# Binding the strand face of CheW

## The site and the starting design

The target was the chemotaxis protein CheW from *Nocardioides*, an adaptor that links chemoreceptors to the kinase CheA. The site posed a mixed chemical problem. Much of it is greasy strand surface (V33, L43, I50, L54), which rewards burying apolar side chains. Running through it are backbone groups at A36, G48, I50 and V137 that need hydrogen-bonding partners, and toward the edges lie the polar or charged T52, D80 and S139. A binder must cover the grease without stranding the polar groups.

Structures and binding changes alike came from computation; none was measured.

Target: MSQYCTFALDGHVFGVPVSSVQEVLRSQDLTVVPLAPDEIAGLLNLRGQIVTMLELRARLGLPPREPDAPSVNVVVKSPDGSAVSLVVDEIGDVLAPSRDAFEAPPDTVPASIRSLVTRVCKLDTHLMLLLDTERAVTSEGMS

Starting binder: MKVSLKQLLQFVRNILKYRPSAKKEPELMLKYVVEGYKEGVFGEPDIEVTEKEALRAFEKIAKSGTDEPDELVDEFEKILNQ

In silico complex, binder last:
Amino acid sequence: MSQYCTFALDGHVFGVPVSSVQEVLRSQDLTVVPLAPDEIAGLLNLRGQIVTMLELRARLGLPPREPDAPSVNVVVKSPDGSAVSLVVDEIGDVLAPSRDAFEAPPDTVPASIRSLVTRVCKLDTHLMLLLDTERAVTSEGMS
Amino acid sequence: MKVSLKQLLQFVRNILKYRPSAKKEPELMLKYVVEGYKEGVFGEPDIEVTEKEALRAFEKIAKSGTDEPDELVDEFEKILNQ
Repeated sequence: MSQYCTFALDGHVFGVPVSSVQEVLRSQDLTVVPLAPDEIAGLLNLRGQIVTMLELRARLGLPPREPDAPSVNVVVKSPDGSAVSLVVDEIGDVLAPSRDAFEAPPDTVPASIRSLVTRVCKLDTHLMLLLDTERAVTSEGMS
Repeated sequence: MKVSLKQLLQFVRNILKYRPSAKKEPELMLKYVVEGYKEGVFGEPDIEVTEKEALRAFEKIAKSGTDEPDELVDEFEKILNQ
């Protein structure tokens, strides 16, 4: 059974496979060097490893978060074996939707979001957008 | 600055990987390293690097013919060992 860790970005609900998630961290628990506003939010030291923080709002072409708004770090495994932190607005529930609930992203999903989404899943009141975690964490296509 | 060399190199590599334009901004790279040092990002120290030495190394890799982050970090390390 496939389980998904969900999180919010600008009112959209995204999911990644739980098997891709190393851990979830809140920003106040981290030693961070912030970088200039960009797709890179900063760098953190996680138990002796330097982990890049990706501002997922910027990567998806979403407006920046309000000043002083809280955020969460969803640390995922990169294809090269290293960890990358996805900076998101809010963590959600772990879900296990039925296979029949998944479908292709509709044309109403903005192109910048759709480029990093593999499928969508209908939930009771909204859609879950399944993030292509491998594409989301690659440096290819970043400016 | 007294830093972990391993973590300094990882730090520089990650910036160059995800923000390739930083290769051409040696003073910005130094600013980030100094901030990382002040925040304690570089763990148990095994090398001492002055700001002048780090800036000189960043200025040299800015002129490198390669844009590959692993190659740039190898050059950065070699310059620091001179």

In the starting model, the binder's helix 1 lay across the strands. Q7, Q10, N14 and Y18 hydrogen-bonded to target backbone, F11 and I15 covered grease, and K17 paired with D80. Y32 on helix 3 and V41 in a loop completed the contact. This was the first reference; a design replaced it only if predicted to bind better.

## Helix 1, helix 3 and the V41 loop

The first design carried F11->M/K17->R/Y18->M on helix 1. Against the target, this variant was predicted to perform far worse than the reference. F11 had covered V33, L43 and I50, K17 had paired with D80, and Y18 had filled a pocket around I40, T52, L54 and M142 while bonding to V137's backbone. The model found no binding arrangement it trusted, so the new contacts can't be read. Methionine has no hydroxyl to replace tyrosine's, a possible factor among the three mutations.

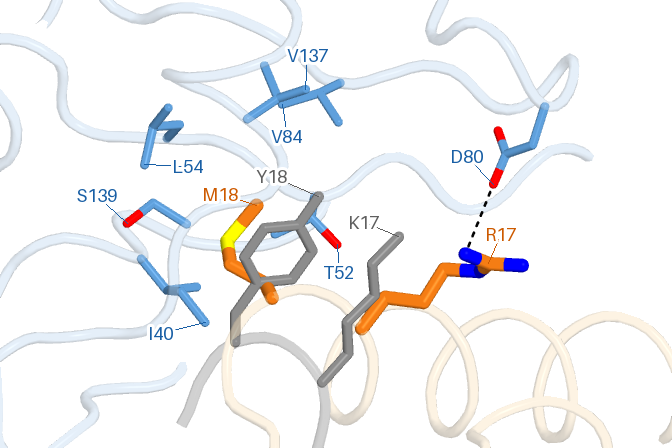
Close-up of Y18->M and K17->R near target residues I40, T52, L54, D80 and V137, with the old side chains gray, the new ones orange and the target's residues blue. Dashes in these pictures mark polar contacts in a single prediction; some don't hold up in repeat predictions, and the text doesn't count them.

Next came F11->Y/N14->G/E39->K. The interaction made by this variant was predicted to lose a great deal of strength against the reference. Y11 kept L43 but lost V33 and I50. N14 had hydrogen-bonded to I50's backbone and to T52; G14, with no side chain, held nothing steady. At the end of helix 3, K39 only grazed T31, much as E39 had grazed T31 and V32. The lost polar bonds probably contributed, though the mutations weren't separated.

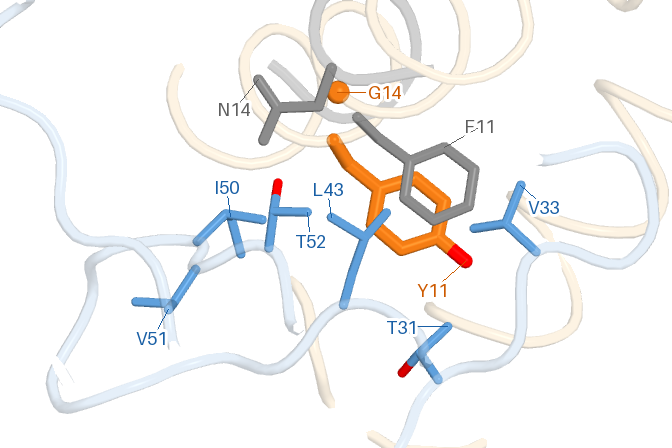
Close-up of F11->Y and N14->G beside target residues V33, L43, I50 and T52.

N14->L/V41->F was predicted to make the binder bind the target worse. F41 spread from V33 across T31, L43, L44, N45 and I50, but V41's backbone hydrogen bond to N45 was gone. L14 packed on L43 and I50 in place of N14's hydrogen bonds, and Q7 lost its packing on G48 and I50. Added apolar contact apparently did not repay the lost polar bonds, but which mutation cost more was unclear.

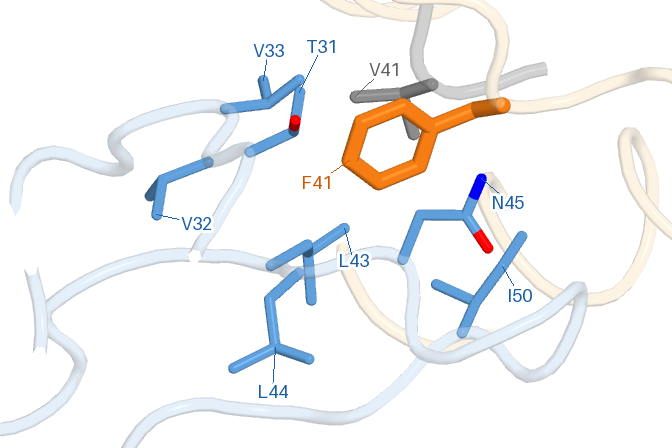
Close-up of V41->F among target residues T31, V33, L43, L44, N45 and I50.

Q7->M/Q10->E, near the start of helix 1, was predicted to perform about on par with the reference. M7 gave up Q7's hydrogen bond to G48's backbone but packed on N45, G48 and I50. E10 kept both the packing on I50 and the hydrogen bond to its backbone. A plausible reading is that apolar contact at position 7 offset the lost bond. The reference was not replaced.

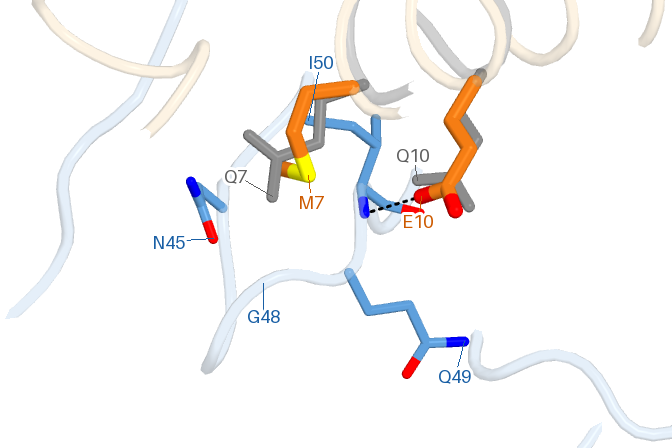
Close-up of Q7->M and Q10->E near target residues N45, G48, Q49 and I50.

The interaction made by the Q10->V/I15->Y/Y32->N variant was predicted to be far weaker than the reference's. Q10 had bonded to I50's backbone, I15 had packed on L43, and Y32 had packed on L35 while bonding to A36's backbone. Again the model settled on no reliable arrangement. Valine's side chain cannot hydrogen-bond as glutamine's did, which may be part of the cause.

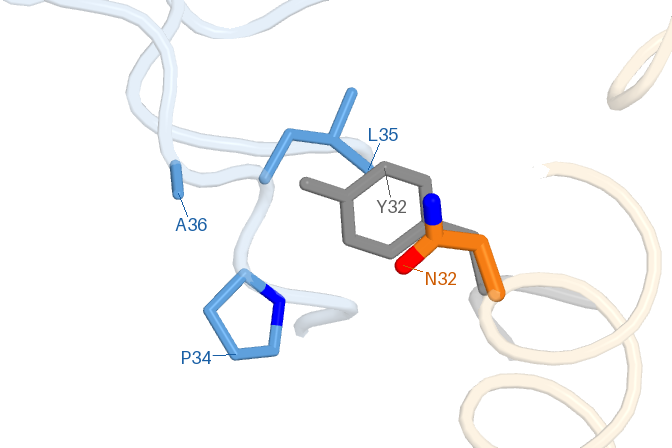
Close-up of Y32->N beside target residues P34, L35 and A36.

I15->F/E39->R was predicted to make the binder bind the target worse. F15 moved its packing from L43 to L35. R39 turned a faint touch into real contact, packing on V33 and P34 and hydrogen-bonding to V32's backbone. Those gains did not rescue the design; the larger ring at position 15 may have fitted poorly, but the pair can't be untangled.

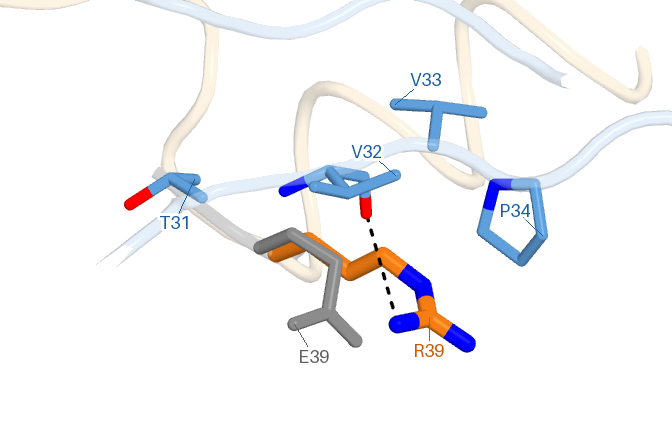
Close-up of E39->R near target residues T31, V32, V33 and P34.

E39->L was made alone, and against the target it was predicted to perform far worse than the reference. L39 packed on V33, where E39 had barely reached T31 and V32. On paper, an apolar side chain meeting valine looks favorable, so the contacts do not explain the size of the drop.

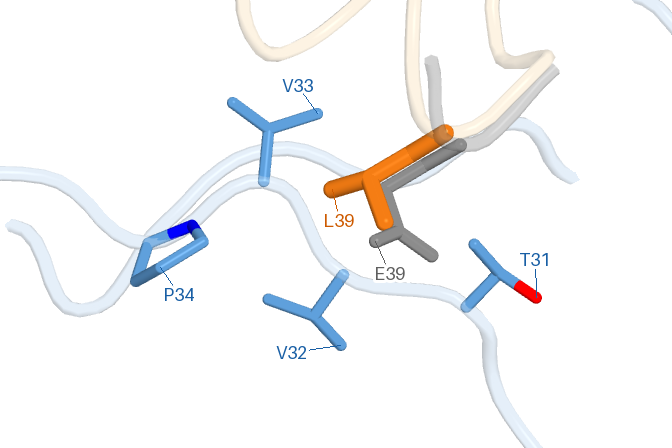
Close-up of E39->L near target residues T31, V32, V33 and P34.

The interaction made by the N81->K variant was predicted to keep roughly the strength of the reference. Position 81, on helix 5, had no steady target contact before or after. With the residue away from the interface, little change is unsurprising. The reference stayed put.

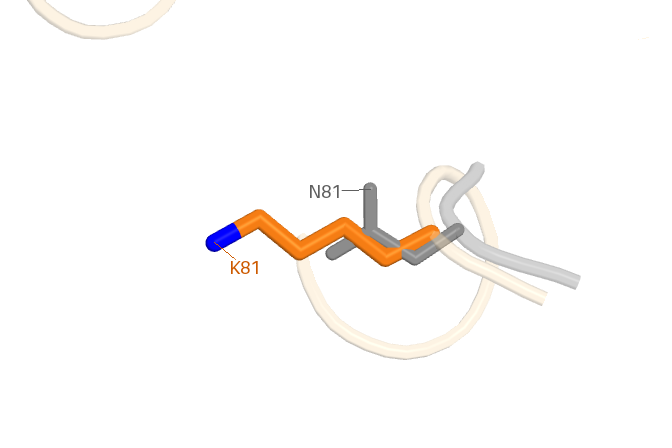
Close-up of N81->K, with no target residue close enough to be drawn.

## Helix 2 and the R19 loop

A22->Y/E25->M, on helix 2 and the loop after it, was predicted to make the binder bind the target better, and the design became the new reference. Neither residue explains this directly: Y22 only brushed A36, and M25 touched nothing steadily. Nearby, however, P20 now packed on M142 and S143, and S21 formed a backbone-to-backbone hydrogen bond with S143. The mutations may have helped indirectly by settling helix 2 against the target.

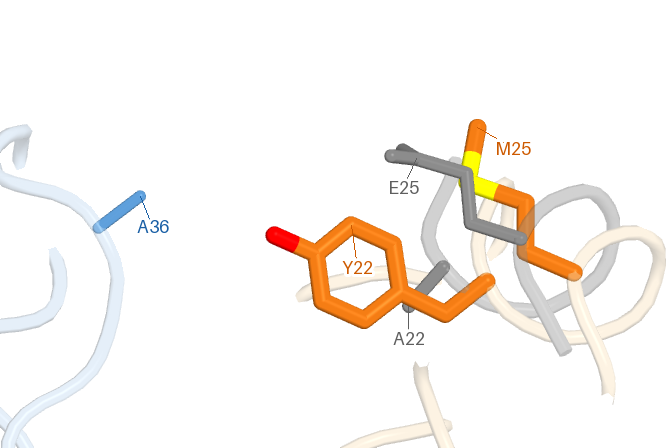
Close-up of A22->Y and E25->M near target residue A36.

F11->Y/R19->L was predicted to perform worse than this reference. Y11 kept L43 and I50 but lost V33. R19, in the loop after helix 1, had formed a salt bridge with D38, bonded to A36's backbone, and packed on L35 and I40. L19 kept only apolar contact, with P37 and I40, and P20 lost its packing on M142 and S143. An uncharged leucine cannot answer D38, a likely part of the cost.

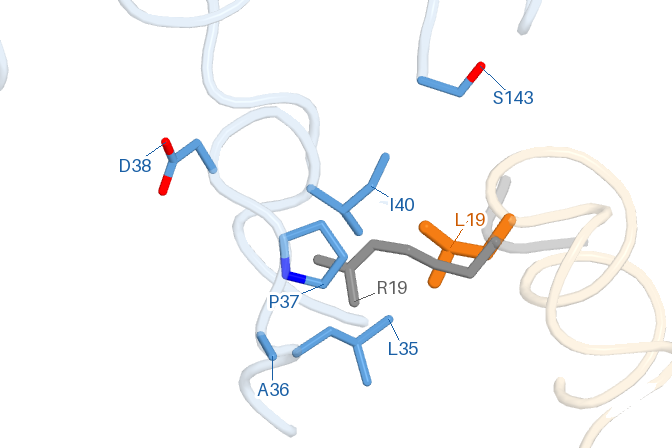
Close-up of R19->L near target residues L35, A36, P37, D38 and I40.

## Along helix 1 and across to Y32

The interaction made by the Q7->L variant was predicted to gain strength over the reference, and L7 was carried forward. Q7 had hydrogen-bonded to N45 and to G48's backbone; L7 gave up both bonds and packed on G48, Q49 and I50. As the only mutation, it earned the credit. Greasy contact seems to have been worth more here than glutamine's polar bonds.

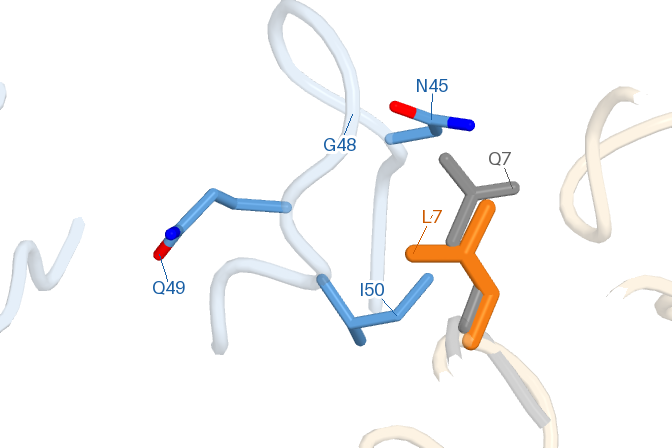
Close-up of Q7->L near target residues N45, G48, Q49 and I50.

Q10->H/Y22->F was predicted to make the binder bind the target far worse. H10 still packed on I50 but lost the hydrogen bond to its backbone, while F22 lost Y22's faint touch on A36. Packing by K17 on S139 and by P20 on M142 and S143 also vanished. The missing bond at I50 is a reasonable suspect, though not an isolated one.

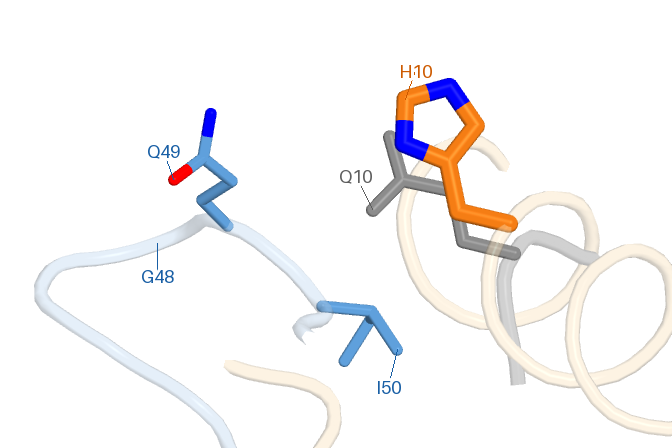
Close-up of Q10->H near target residues G48, Q49 and I50.

Against the target, the F11->L/R19->L variant was predicted to perform worse than the reference. L11 held L43 but not V33 or I50. L19 packed on P37 and I40 but lost R19's hydrogen bond to P37's backbone. Leucine is smaller than phenylalanine, which fits the reduced coverage at position 11. The two effects remained mixed.

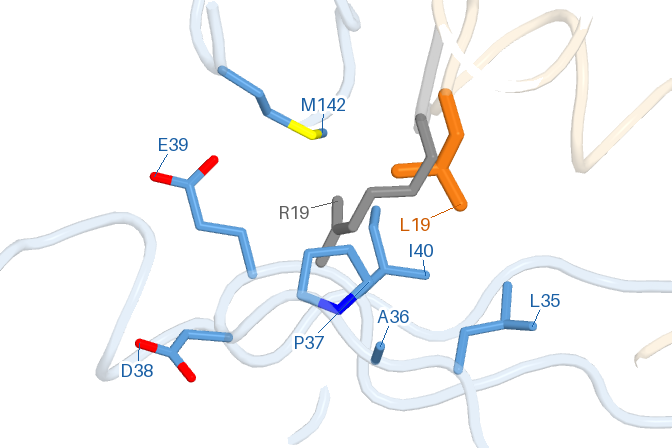
Close-up of R19->L near target residues L35, A36, P37, D38 and I40.

The interaction made by the R19->V/Y32->F variant was predicted to be far weaker than the reference's. V19 packed on A36 and P37 without arginine's hydrogen bond. F32 left L35 and packed widely, on T31, V32, V33, P34 and L43, yet lost the bond to A36's backbone. Phenylalanine lacks the hydroxyl needed for that bond, which may explain why broad greasy contact was not enough.

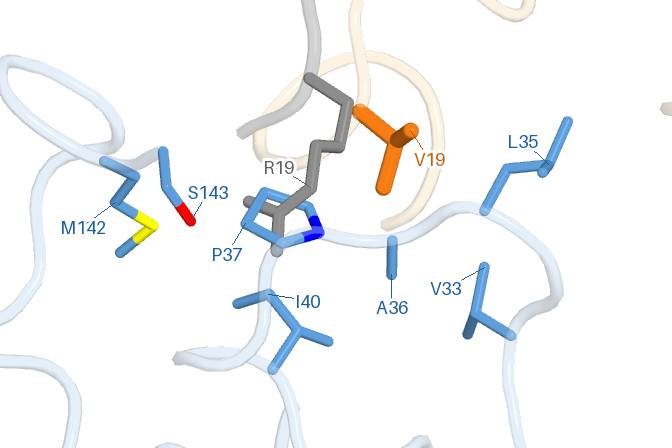
Close-up of R19->V near target residues L35, A36, P37 and I40.

N14->L, now on its own, was predicted to make the binder bind the target worse. L14 packed on L43, I50 and V51 but could not replace N14's hydrogen bonds to I50's backbone and T52. This design isolated the position: the likeliest reading is that polar groups left without partners cost more than the new packing returned.

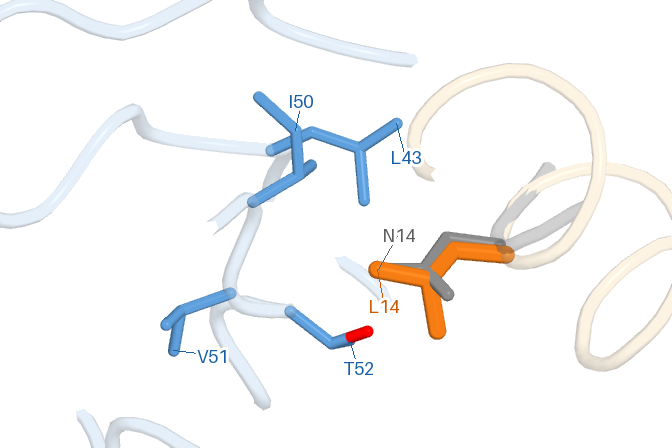
Close-up of N14->L near target residues L43, I50, V51 and T52.

F11->L/Y18->I/S21->A was predicted to perform far worse than the reference. L11 kept only L43, and I18 kept only T52 from Y18's whole pocket, losing the bond to V137's backbone. A21 lost S21's hydrogen bonds with S143. R19 turned to pair with the target's E39. Isoleucine has neither tyrosine's ring nor its hydroxyl, a probable contributor.

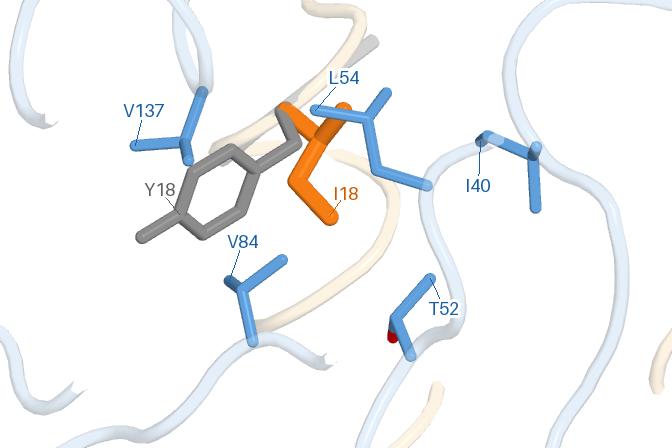
Close-up of Y18->I near target residues I40, T52, L54, V84 and V137, with the old binder laid onto the new pose.

## The V41 loop and its surroundings

The interaction made by the G43->P variant was predicted to lose strength against the reference. Residue 43, in the loop beyond V41, only grazed N45 before and after. Farther away, L7 lost Q49 and P20 lost M142. Proline is much more rigid than glycine, so it may have strained the loop, but the contacts show this only indirectly.

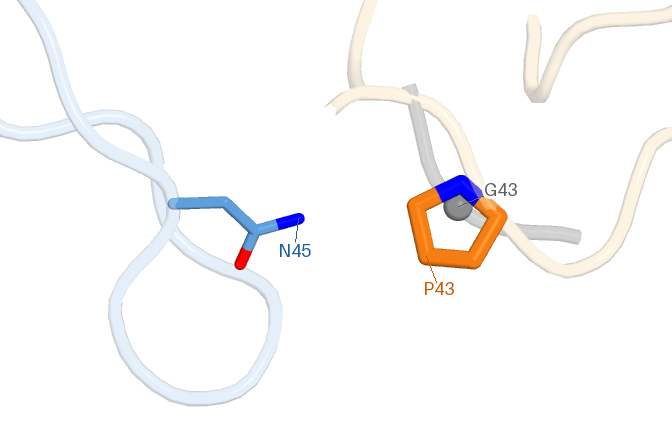
Close-up of G43->P near target residue N45.

V33->I/E39->A/V41->I was predicted to make the binder bind the target better, and all three mutations entered the reference. I41 extended V41's packing from the target's V33 to T31, L43, L44, N45 and I50, and kept the backbone hydrogen bond to N45. A39 only brushed the strand, and the binder's own residue 33 made no steady contact. Isoleucine's extra bulk on a greasy surface is a plausible source of the gain, though the mutations were never separated.

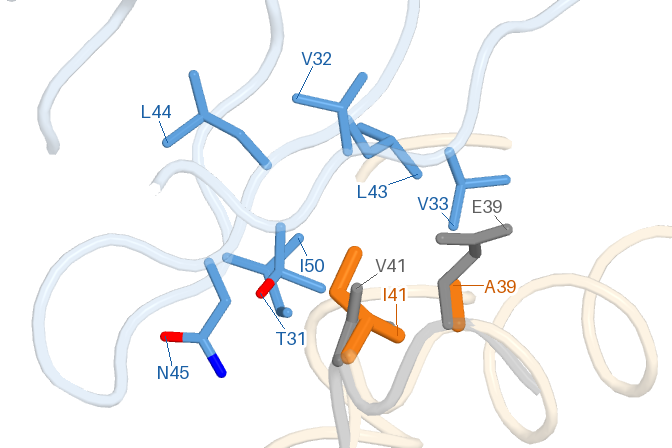
Close-up of V41->I and E39->A near target residues T31, V33, L43, L44, N45 and I50.

Against the target, the Y18->E/R19->A/Y32->F variant was predicted to perform far worse than the reference. The whole binder shifted. E18 packed on P34 instead of filling Y18's pocket, A19 barely touched T31, and F32 packed on V33, L43, N45 and I50 without its bond to A36. Putting a negative charge where an aromatic ring had been buried probably hurt, alongside the loss of R19's pairing with D38.

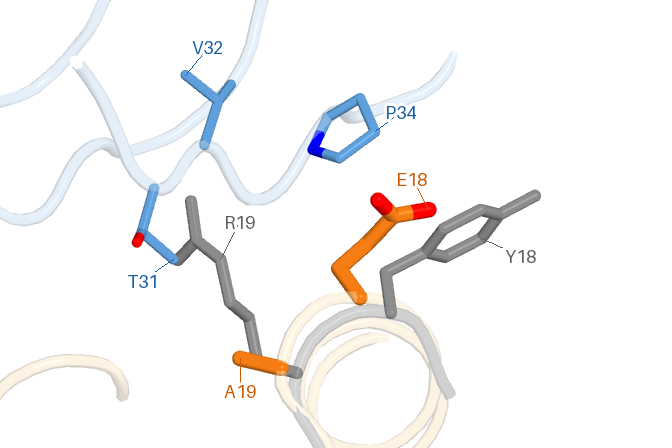
Close-up of Y18->E and R19->A near target residues T31, V32 and P34, with the old binder laid onto the new pose.

## The assembled interface

The overall best was therefore the reference carrying Q7->L, A22->Y, E25->M, V33->I, E39->A and V41->I. It was predicted to bind far better than the starting design, with a confidently modelled interface.

Final binder: MKVSLKLLLQFVRNILKYRPSYKKMPELMLKYIVEGYKAGIFGEPDIEVTEKEALRAFEKIAKSGTDEPDELVDEFEKILNQ

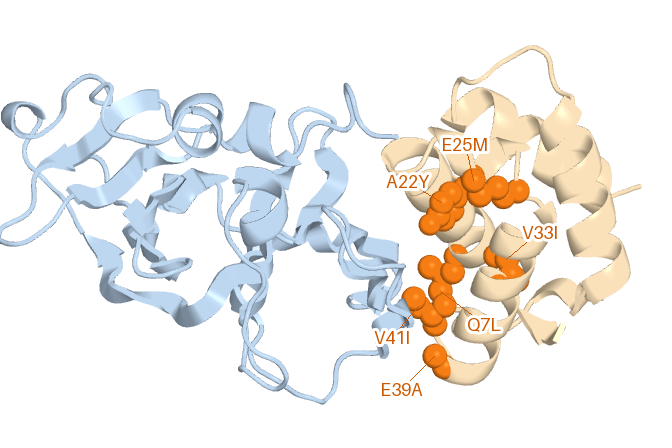
The whole final complex, with the target pale blue, the binder pale orange and the side chains that differ from the start shown as orange spheres.

## What this target wants from a binder

The predictions favor a greasy face threaded with a few exact polar contacts. On helix 1, leucine suited position 7, against G48, Q49 and I50. Position 14 wanted asparagine: leucine lost there even when tested alone. Position 10 seems to need a side chain that can hydrogen-bond to I50's backbone, as glutamine and glutamate did.

F11 and Y18 look like aromatic anchors, F11 over V33, L43 and I50, and Y18 in the pocket near L54 with its bond to V137. R19 answers D38, and Y32 pairs packing on L35 with a bond to A36. Every replacement tried at these positions sat in a losing design, but always with other mutations, so their individual weights are unknown. The same caution applies to K17 facing D80 and I15 on L43.

In the loop, isoleucine at position 41 looks promising because it widened the packing while keeping the backbone bond to N45, though it arrived with two other mutations. The predictions advise against leucine at position 39 and proline at position 43, each tested alone. Above all, they warn against trading a hydrogen bond for grease by default: that exchange paid at position 7 and failed at position 14.